# Refining a nanobody against a YlxR domain-containing protein

The surface this nanobody covers is a patch of helices and adjoining loops, mixing nonpolar, polar and charged side chains. It belongs to the target, a YlxR domain-containing protein from Corynebacterium. All structures and outcomes here are computed predictions, untested by experiment.

Target sequence: MSEGTCTSVPSQGPVRTCIASRRTLPVQRLLRCVAVRDGDGADATVRVVPDPRRRLPGRGAWITPTVEAYETAVQRRAFARALHVPADADTQLVLEHIGAAKEKETDY

Starting nanobody: QVQLQESGGGLVQPGGSLRLSCAASGSVSSIQNMGWYRQPPGKQREWVATINKKGRAVYADSVKGRFAISRDNAKNTVYLQMNDLKPEDTAVYYCNALQPGATSWGQGTQVTVSS

Co-folded model of the target and the binder:
Amino acid sequence: MSEGTCTSVPSQGPVRTCIASRRTLPVQRLLRCVAVRDGDGADATVRVVPDPRRRLPGRGAWITPTVEAYETAVQRRAFARALHVPADADTQLVLEHIGAAKEKETDY
Amino acid sequence: QVQLQESGGGLVQPGGSLRLSCAASGSVSSIQNMGWYRQPPGKQREWVATINKKGRAVYADSVKGRFAISRDNAKNTVYLQMNDLKPEDTAVYYCNALQPGATSWGQGTQVTVSS
Repeated sequence: MSEGTCTSVPSQGPVRTCIASRRTLPVQRLLRCVAVRDGDGADATVRVVPDPRRRLPGRGAWITPTVEAYETAVQRRAFARALHVPADADTQLVLEHIGAAKEKETDY
Repeated sequence: QVQLQESGGGLVQPGGSLRLSCAASGSVSSIQNMGWYRQPPGKQREWVATINKKGRAVYADSVKGRFAISRDNAKNTVYLQMNDLKPEDTAVYYCNALQPGATSWGQGTQVTVSS
């Protein structure tokens, strides 16, 4: 069963759903995140990393790049659900990326 | 259910230092992240620093190099060492703890940087 896309999707580009707010937004308003495995097989740790250039392989999770959205995603285990990773996966690089970007006026 | 208690706020001169503490109690084993936020007068709350269970820390750009977050897992306490304080660091500082299904906040501690 396929998931439907948003009705009246703008013709100007792809949209995705923010894992925190559940709102559908143009990909330019969202940050893609992917899971990466660090270390050897059985001892590997799982991290969620920002993918602002949308170049990393694998399943993506999309989030509004605000601290509030990040907090909501962690509280609701949204990274874990969207990326099929353990709930204790390290998401710190996502927060660091969001905090390093200078805030701009944006439509969120 | 986690309860958080901040301490260590106060009045300090520019260039000075303070160390904030945040003691966690209750269901602390499920805490993934603990962090510090601040609310300057008349402004929205902003993120300052976060530390995970393994001790990895991340910082907002405005405090990198001046603030250090650390965690004592035996005491379930997180610290924020604030050095080279500036007037713009004046705010109520809040500790938080993120865990699956819940976010806990302390009541806040005032930090004032002023001559």

Numbering runs sequentially along each chain, not by an antibody scheme. Initially, the binder's CDR2 loop lies over target D90, Q92, L95 and E96, and CDR3 meets target V74, Q75 and R77. Framework residues Y37 and W47 together cover target V67, E71, L95 and G99. Each mutant is made from and compared with the baseline, the best design so far.

## 1. Q32I and P100T

Is Q32I with P100T expected to enhance or reduce affinity?

Prediction: Expected to enhance it.

In CDR1, Q32 only grazes the target, whereas I32 settles against target V74, a suitable nonpolar partner. In CDR3, T100 rests against target R77 as proline does. Either replacement could be responsible, and both enter the baseline.

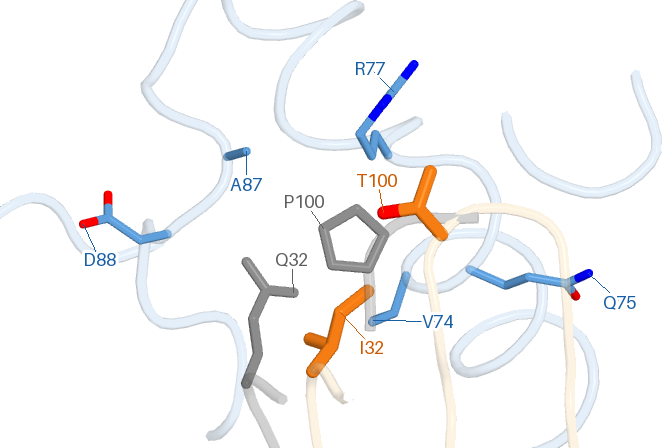
P100T and Q32I near target V74, Q75 and R77, with old side chains gray, new ones orange and target residues blue. The close-ups each come from a single predicted structure, whose polar contacts are dashed; some don't hold up in repeat predictions, and the text doesn't count them.

## 2. N33Q and N52F

Is N33Q with N52F predicted to impair binding?

Prediction: No, it should improve binding.

In CDR2, F52 lies against target Q92 and L95, where asparagine only skims D90 and Q92. Added nonpolar contact may outweigh the loss of binder R56's salt bridge to target D90. CDR1's Q33 makes little contact, though it could contribute. Both replacements are kept.

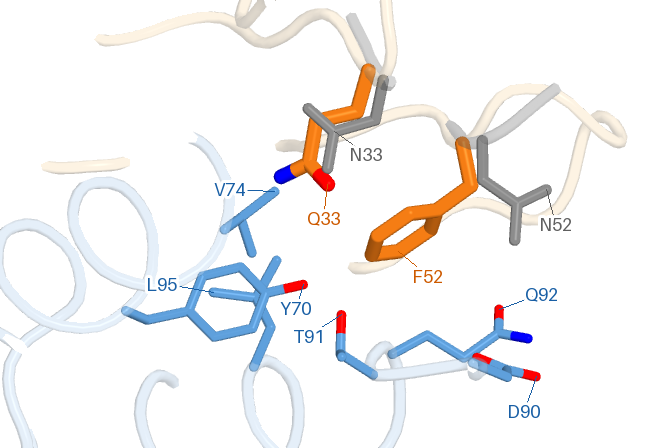
N52F and N33Q with target Y70, V74, D90, Q92 and L95.

## 3. G101L

Would you expect G101L to help the binder engage the target?

Prediction: No, it should greatly hinder engagement.

CDR3's G101 hydrogen-bonds to target Q75, backbone to backbone. Leucine loses that bond, and the bonds from binder N96 to target E71 and binder T100 to target R77 also go. Glycine's smallness and flexibility probably let the loop sit properly. The baseline stands.

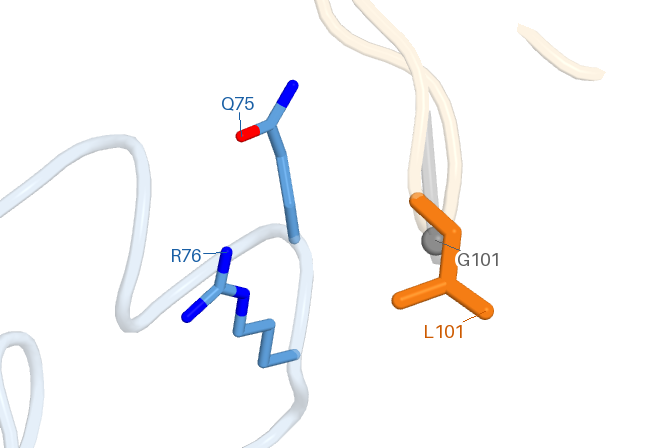
G101L beside target Q75 and R76.

## 4. T50I and L98I

What is your verdict on T50I with L98I: a help, a hindrance or neither?

Prediction: A major hindrance.

CDR2's position 50 still touches target L95, while CDR3's I98 keeps target E71 and V74 and adds Q75. However, binder N96 and T100 lose their hydrogen bonds to the target, which may cost more than the extra packing returns. Neither replacement is kept.

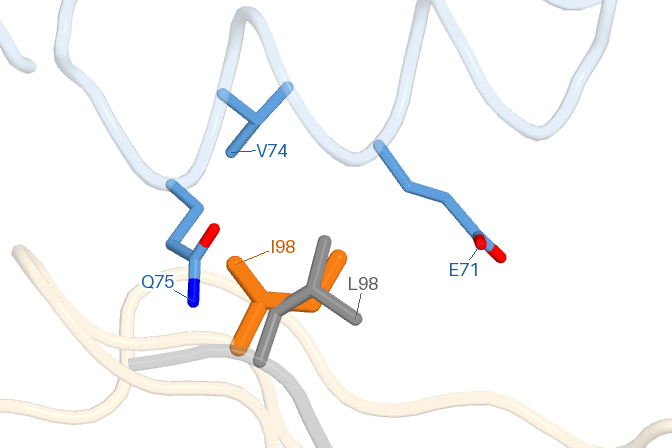
L98I against target E71, V74 and Q75.

## 5. L98P and Q99Y

How would binding shift if the binder took on L98P and Q99Y?

Prediction: It would likely weaken sharply.

Both new CDR3 residues touch target V74, but position 98 loses target E71 and the binder shifts. Binder I32 leaves target V74, and the hydrogen bonds of binder N96 and T100 disappear. Proline's constrained backbone may distort the loop, although tyrosine could share the blame. The baseline is unchanged.

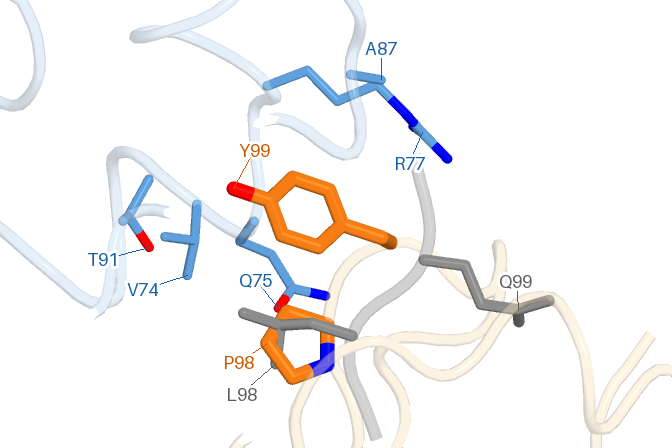
Q99Y and L98P near target V74, Q75 and R77, with the old binder laid onto the new pose.

## 6. V58I and T100P

Weaker or stronger: the modelled binder with V58I and T100P?

Prediction: Weaker.

In CDR2, I58 covers target L95 and E96 just as valine does. In CDR3, proline lacks threonine's hydroxyl and gives up both the hydrogen bond and the packing with target R77, the likelier source of harm. The mutant is dropped.

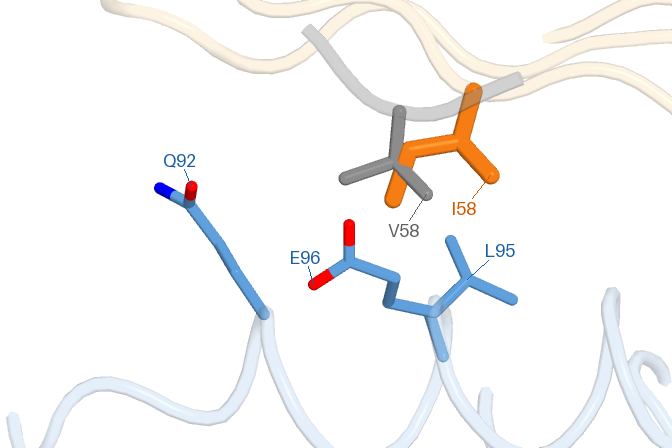
V58I beside target Q92, L95 and E96.

## 7. R56K and G101R

Is R56K with G101R expected to be affinity-enhancing or affinity-reducing?

Prediction: Expected to be reducing.

CDR2's K56 still touches target Q92 but loses arginine's hydrogen bond. R101 preserves the backbone bond to target Q75, yet binder L98 comes off target V74 and T100 off target R77. A large side chain at 101 may again unsettle CDR3. The baseline stays.

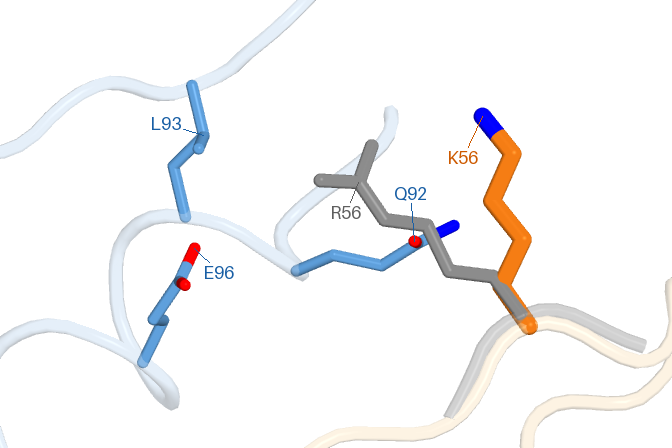
R56K near target Q92, L93 and E96.

## 8. L98Q and T103N

Does L98Q with T103N impair modelled binding?

Prediction: Yes, severely.

In the baseline's CDR3, L98 rests on target E71 and V74, while T103 only brushes target Q75. The mutant cannot be placed reliably on the target, so its contacts offer no explanation. Losing nonpolar leucine is a plausible cause. Both replacements are discarded.

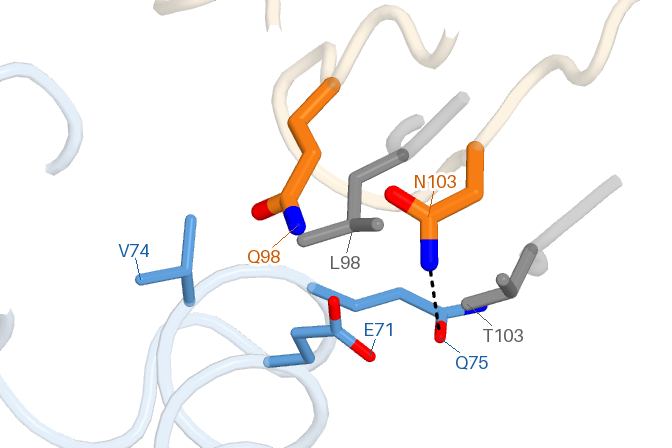
L98Q and T103N with target E71, V74 and Q75.

## 9. R56S

Would you expect R56S to help the binder engage the target?

Prediction: Yes, it should help.

Serine gives up arginine's packing against target Q92 but still hydrogen-bonds to it. Nearby in CDR2, K54 gains a salt bridge to target D90 and a hydrogen bond to Q92, which binder V58 now touches too. Removing a bulky positive neighbour may let the lysine move in. R56S joins the baseline.

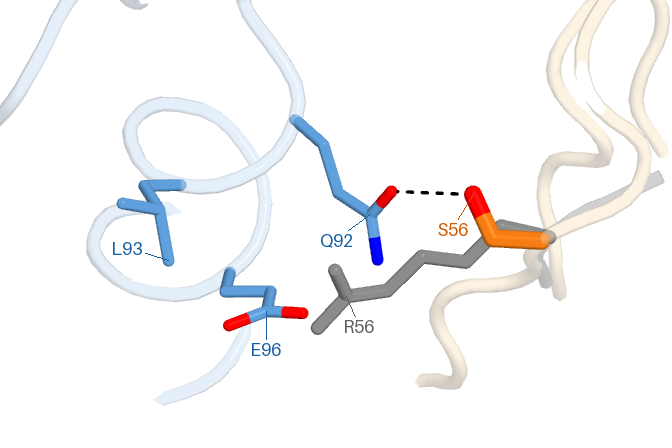
R56S near target Q92, L93 and E96.

## 10. F52T and K54Y

Are F52T and K54Y together a help, a hindrance or neither?

Prediction: A large hindrance.

Threonine hardly reaches target Q92 and loses phenylalanine's contact with L95. Tyrosine bonds to the backbone of target D88 but forfeits lysine's links to D90 and Q92. CDR2 loses nonpolar and charge pairing at once, which probably explains the drop. The baseline holds.

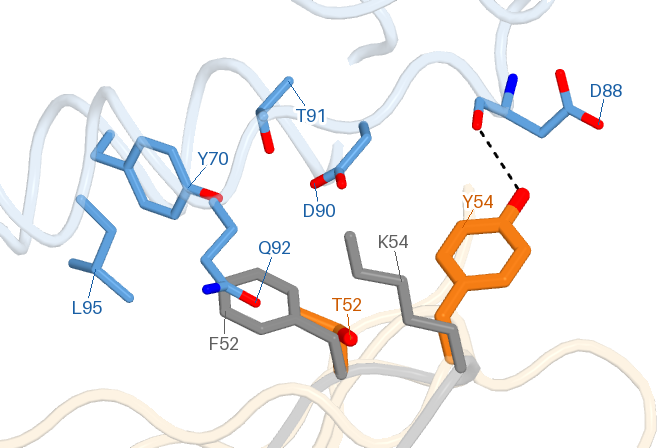
F52T and K54Y among target D88, D90, Q92 and L95.

## 11. F52V and A102L

How would binding shift with F52V and A102L?

Prediction: It would likely weaken.

The smaller V52 keeps target Q92 but not L95, and CDR3's L102 loses alanine's backbone hydrogen bond to target Q75. The binder repositions, taking its W47 and T50 off target L95. New hydrogen bonds to target E71 and E96 apparently do not compensate. Neither replacement is retained.

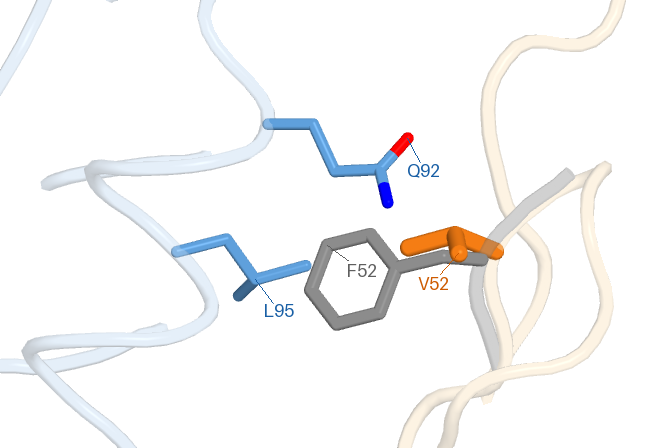
F52V near target Q92 and L95, with the old binder laid onto the new pose.

## 12. Q33N and T100P

Weaker or stronger: the modelled binder with Q33N and T100P?

Prediction: Weaker.

Both replacements restore starting residues. In the current baseline, Q33 hydrogen-bonds to target Y70 and T100 to target R77. Both bonds vanish, presumably because asparagine is too short and proline has no hydroxyl. The baseline remains.

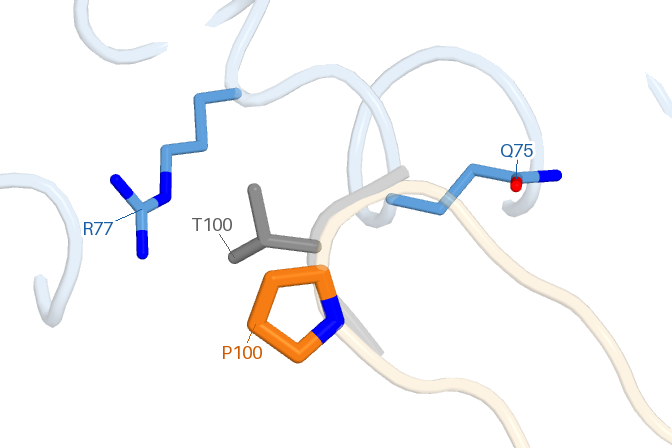
T100P beside target Q75 and R77.

## 13. L98Y and T103V

Is L98Y with T103V expected to enhance or reduce affinity?

Prediction: Expected to reduce it greatly.

No dependable arrangement of the complex emerges, leaving the new contacts unknown. Tyrosine may be too large for leucine's place against target E71 and V74, but its effect cannot be separated from that of T103V. The mutant is set aside.

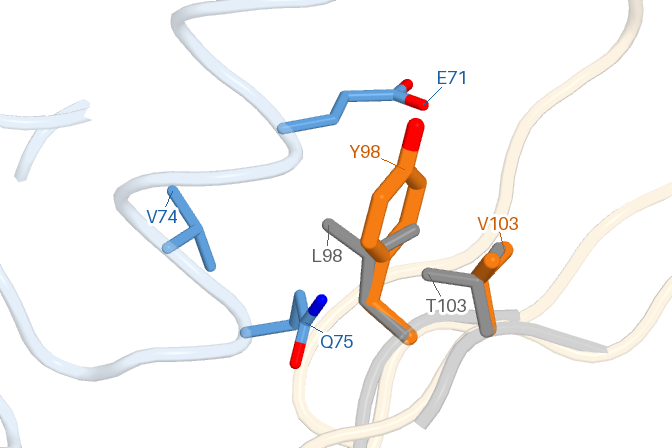
L98Y and T103V near target E71, V74 and Q75, with the mutant laid onto the baseline's pose.

## 14. F52L and T103R

Is F52L with T103R predicted to impair binding?

Prediction: Yes, binding should be impaired.

Binder R103 gains a salt bridge to target E71. However, L52 keeps target Q92 without reaching L95, and binder K54 loses its links to target D90 and Q92. The CDR2 losses seem to outweigh the new charge pair. The baseline is retained.

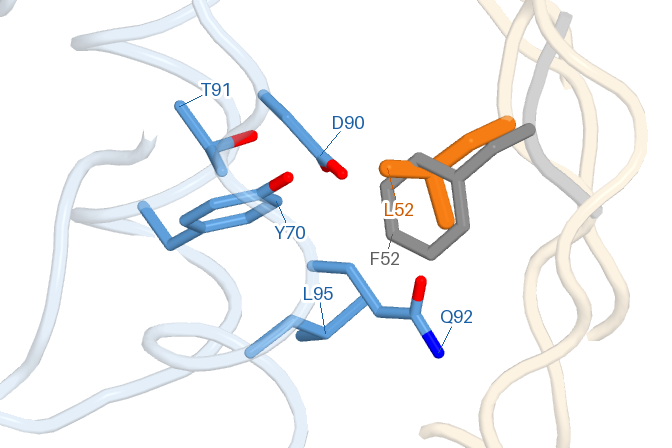
F52L with target D90, Q92 and L95.

## 15. A57R and G101L

Would you expect A57R with G101L to help engagement?

Prediction: No, it should hinder it badly.

CDR2's position 57 only skims target Q92 before and after. L101 again loses the backbone bond to target Q75, and binder K54 and T100 lose their polar links. G101L is the likely culprit, given its effect alone in mutant 3. Neither replacement carries forward.

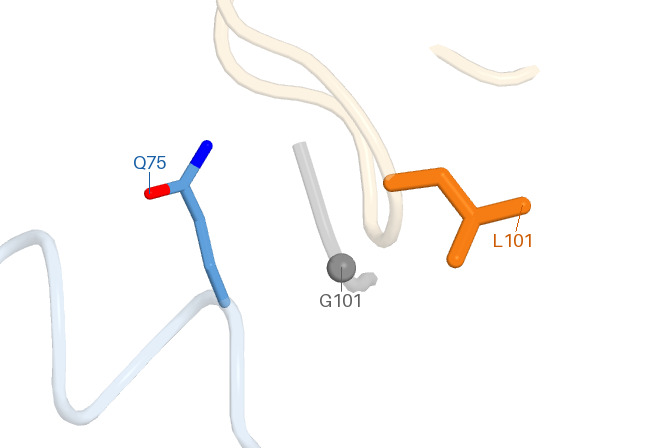
G101L beside target Q75.

## 16. I32V and L98I

What is your verdict on I32V with L98I: a help, a hindrance or neither?

Prediction: Neither, really.

Binder V32 keeps target V74 but loses R77. I98 adds contact with target Q75, while binder A102 loses its backbone bond there. These changes may roughly cancel. L98I's apparent tolerance here points toward T50I as the problem in mutant 4, though neither is tested alone. The baseline stays.

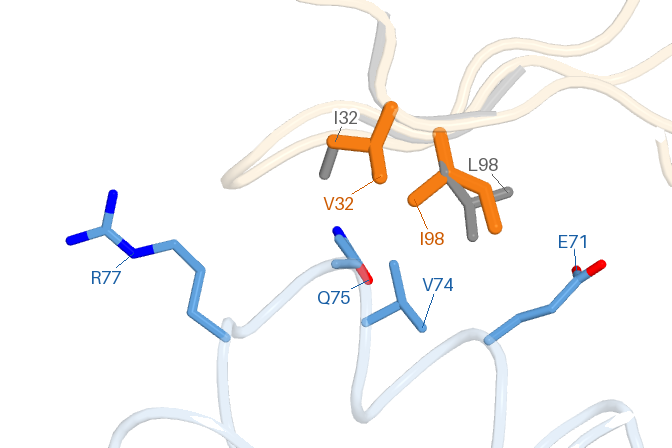
L98I and I32V with target E71, V74, Q75 and R77.

## The resulting design

The best design is mutant 9, carrying Q32I, N33Q, N52F, R56S and P100T. It is predicted to bind far better than the start, with a confidently modelled interface.

Final sequence: QVQLQESGGGLVQPGGSLRLSCAASGSVSSIIQMGWYRQPPGKQREWVATIFKKGSAVYADSVKGRFAISRDNAKNTVYLQMNDLKPEDTAVYYCNALQTGATSWGQGTQVTVSS

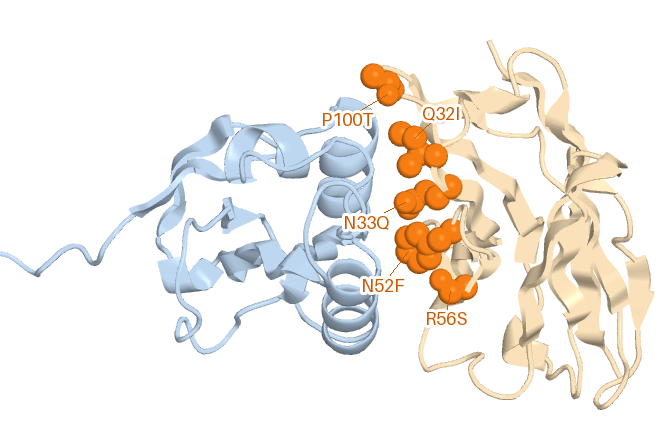
The final complex, with the target pale blue, the binder pale orange and side chains that differ from the start as orange spheres.

## What this target wants

The predictions favor nonpolar cover at two spots: aliphatic binder I32 and L98 on target V74, and aromatic F52, alongside W47, T50 and V58, on target L95.

Around these, they favor polar partners. Binder K54 supplies a positive charge for target D90, beside a small S56 bonding to target Q92. Binder Q33 bonds to target Y70, Y37 and N96 to target E71, and T100 to target R77. The binder's small G101 and A102 hold target Q75 through backbone bonds.

The clearest thing to avoid is bulk at binder position 101. Paired replacements also argue, less directly, against smaller residues at 52, isoleucine at 50, tyrosine at 54, proline at 100, and proline, glutamine or tyrosine at 98.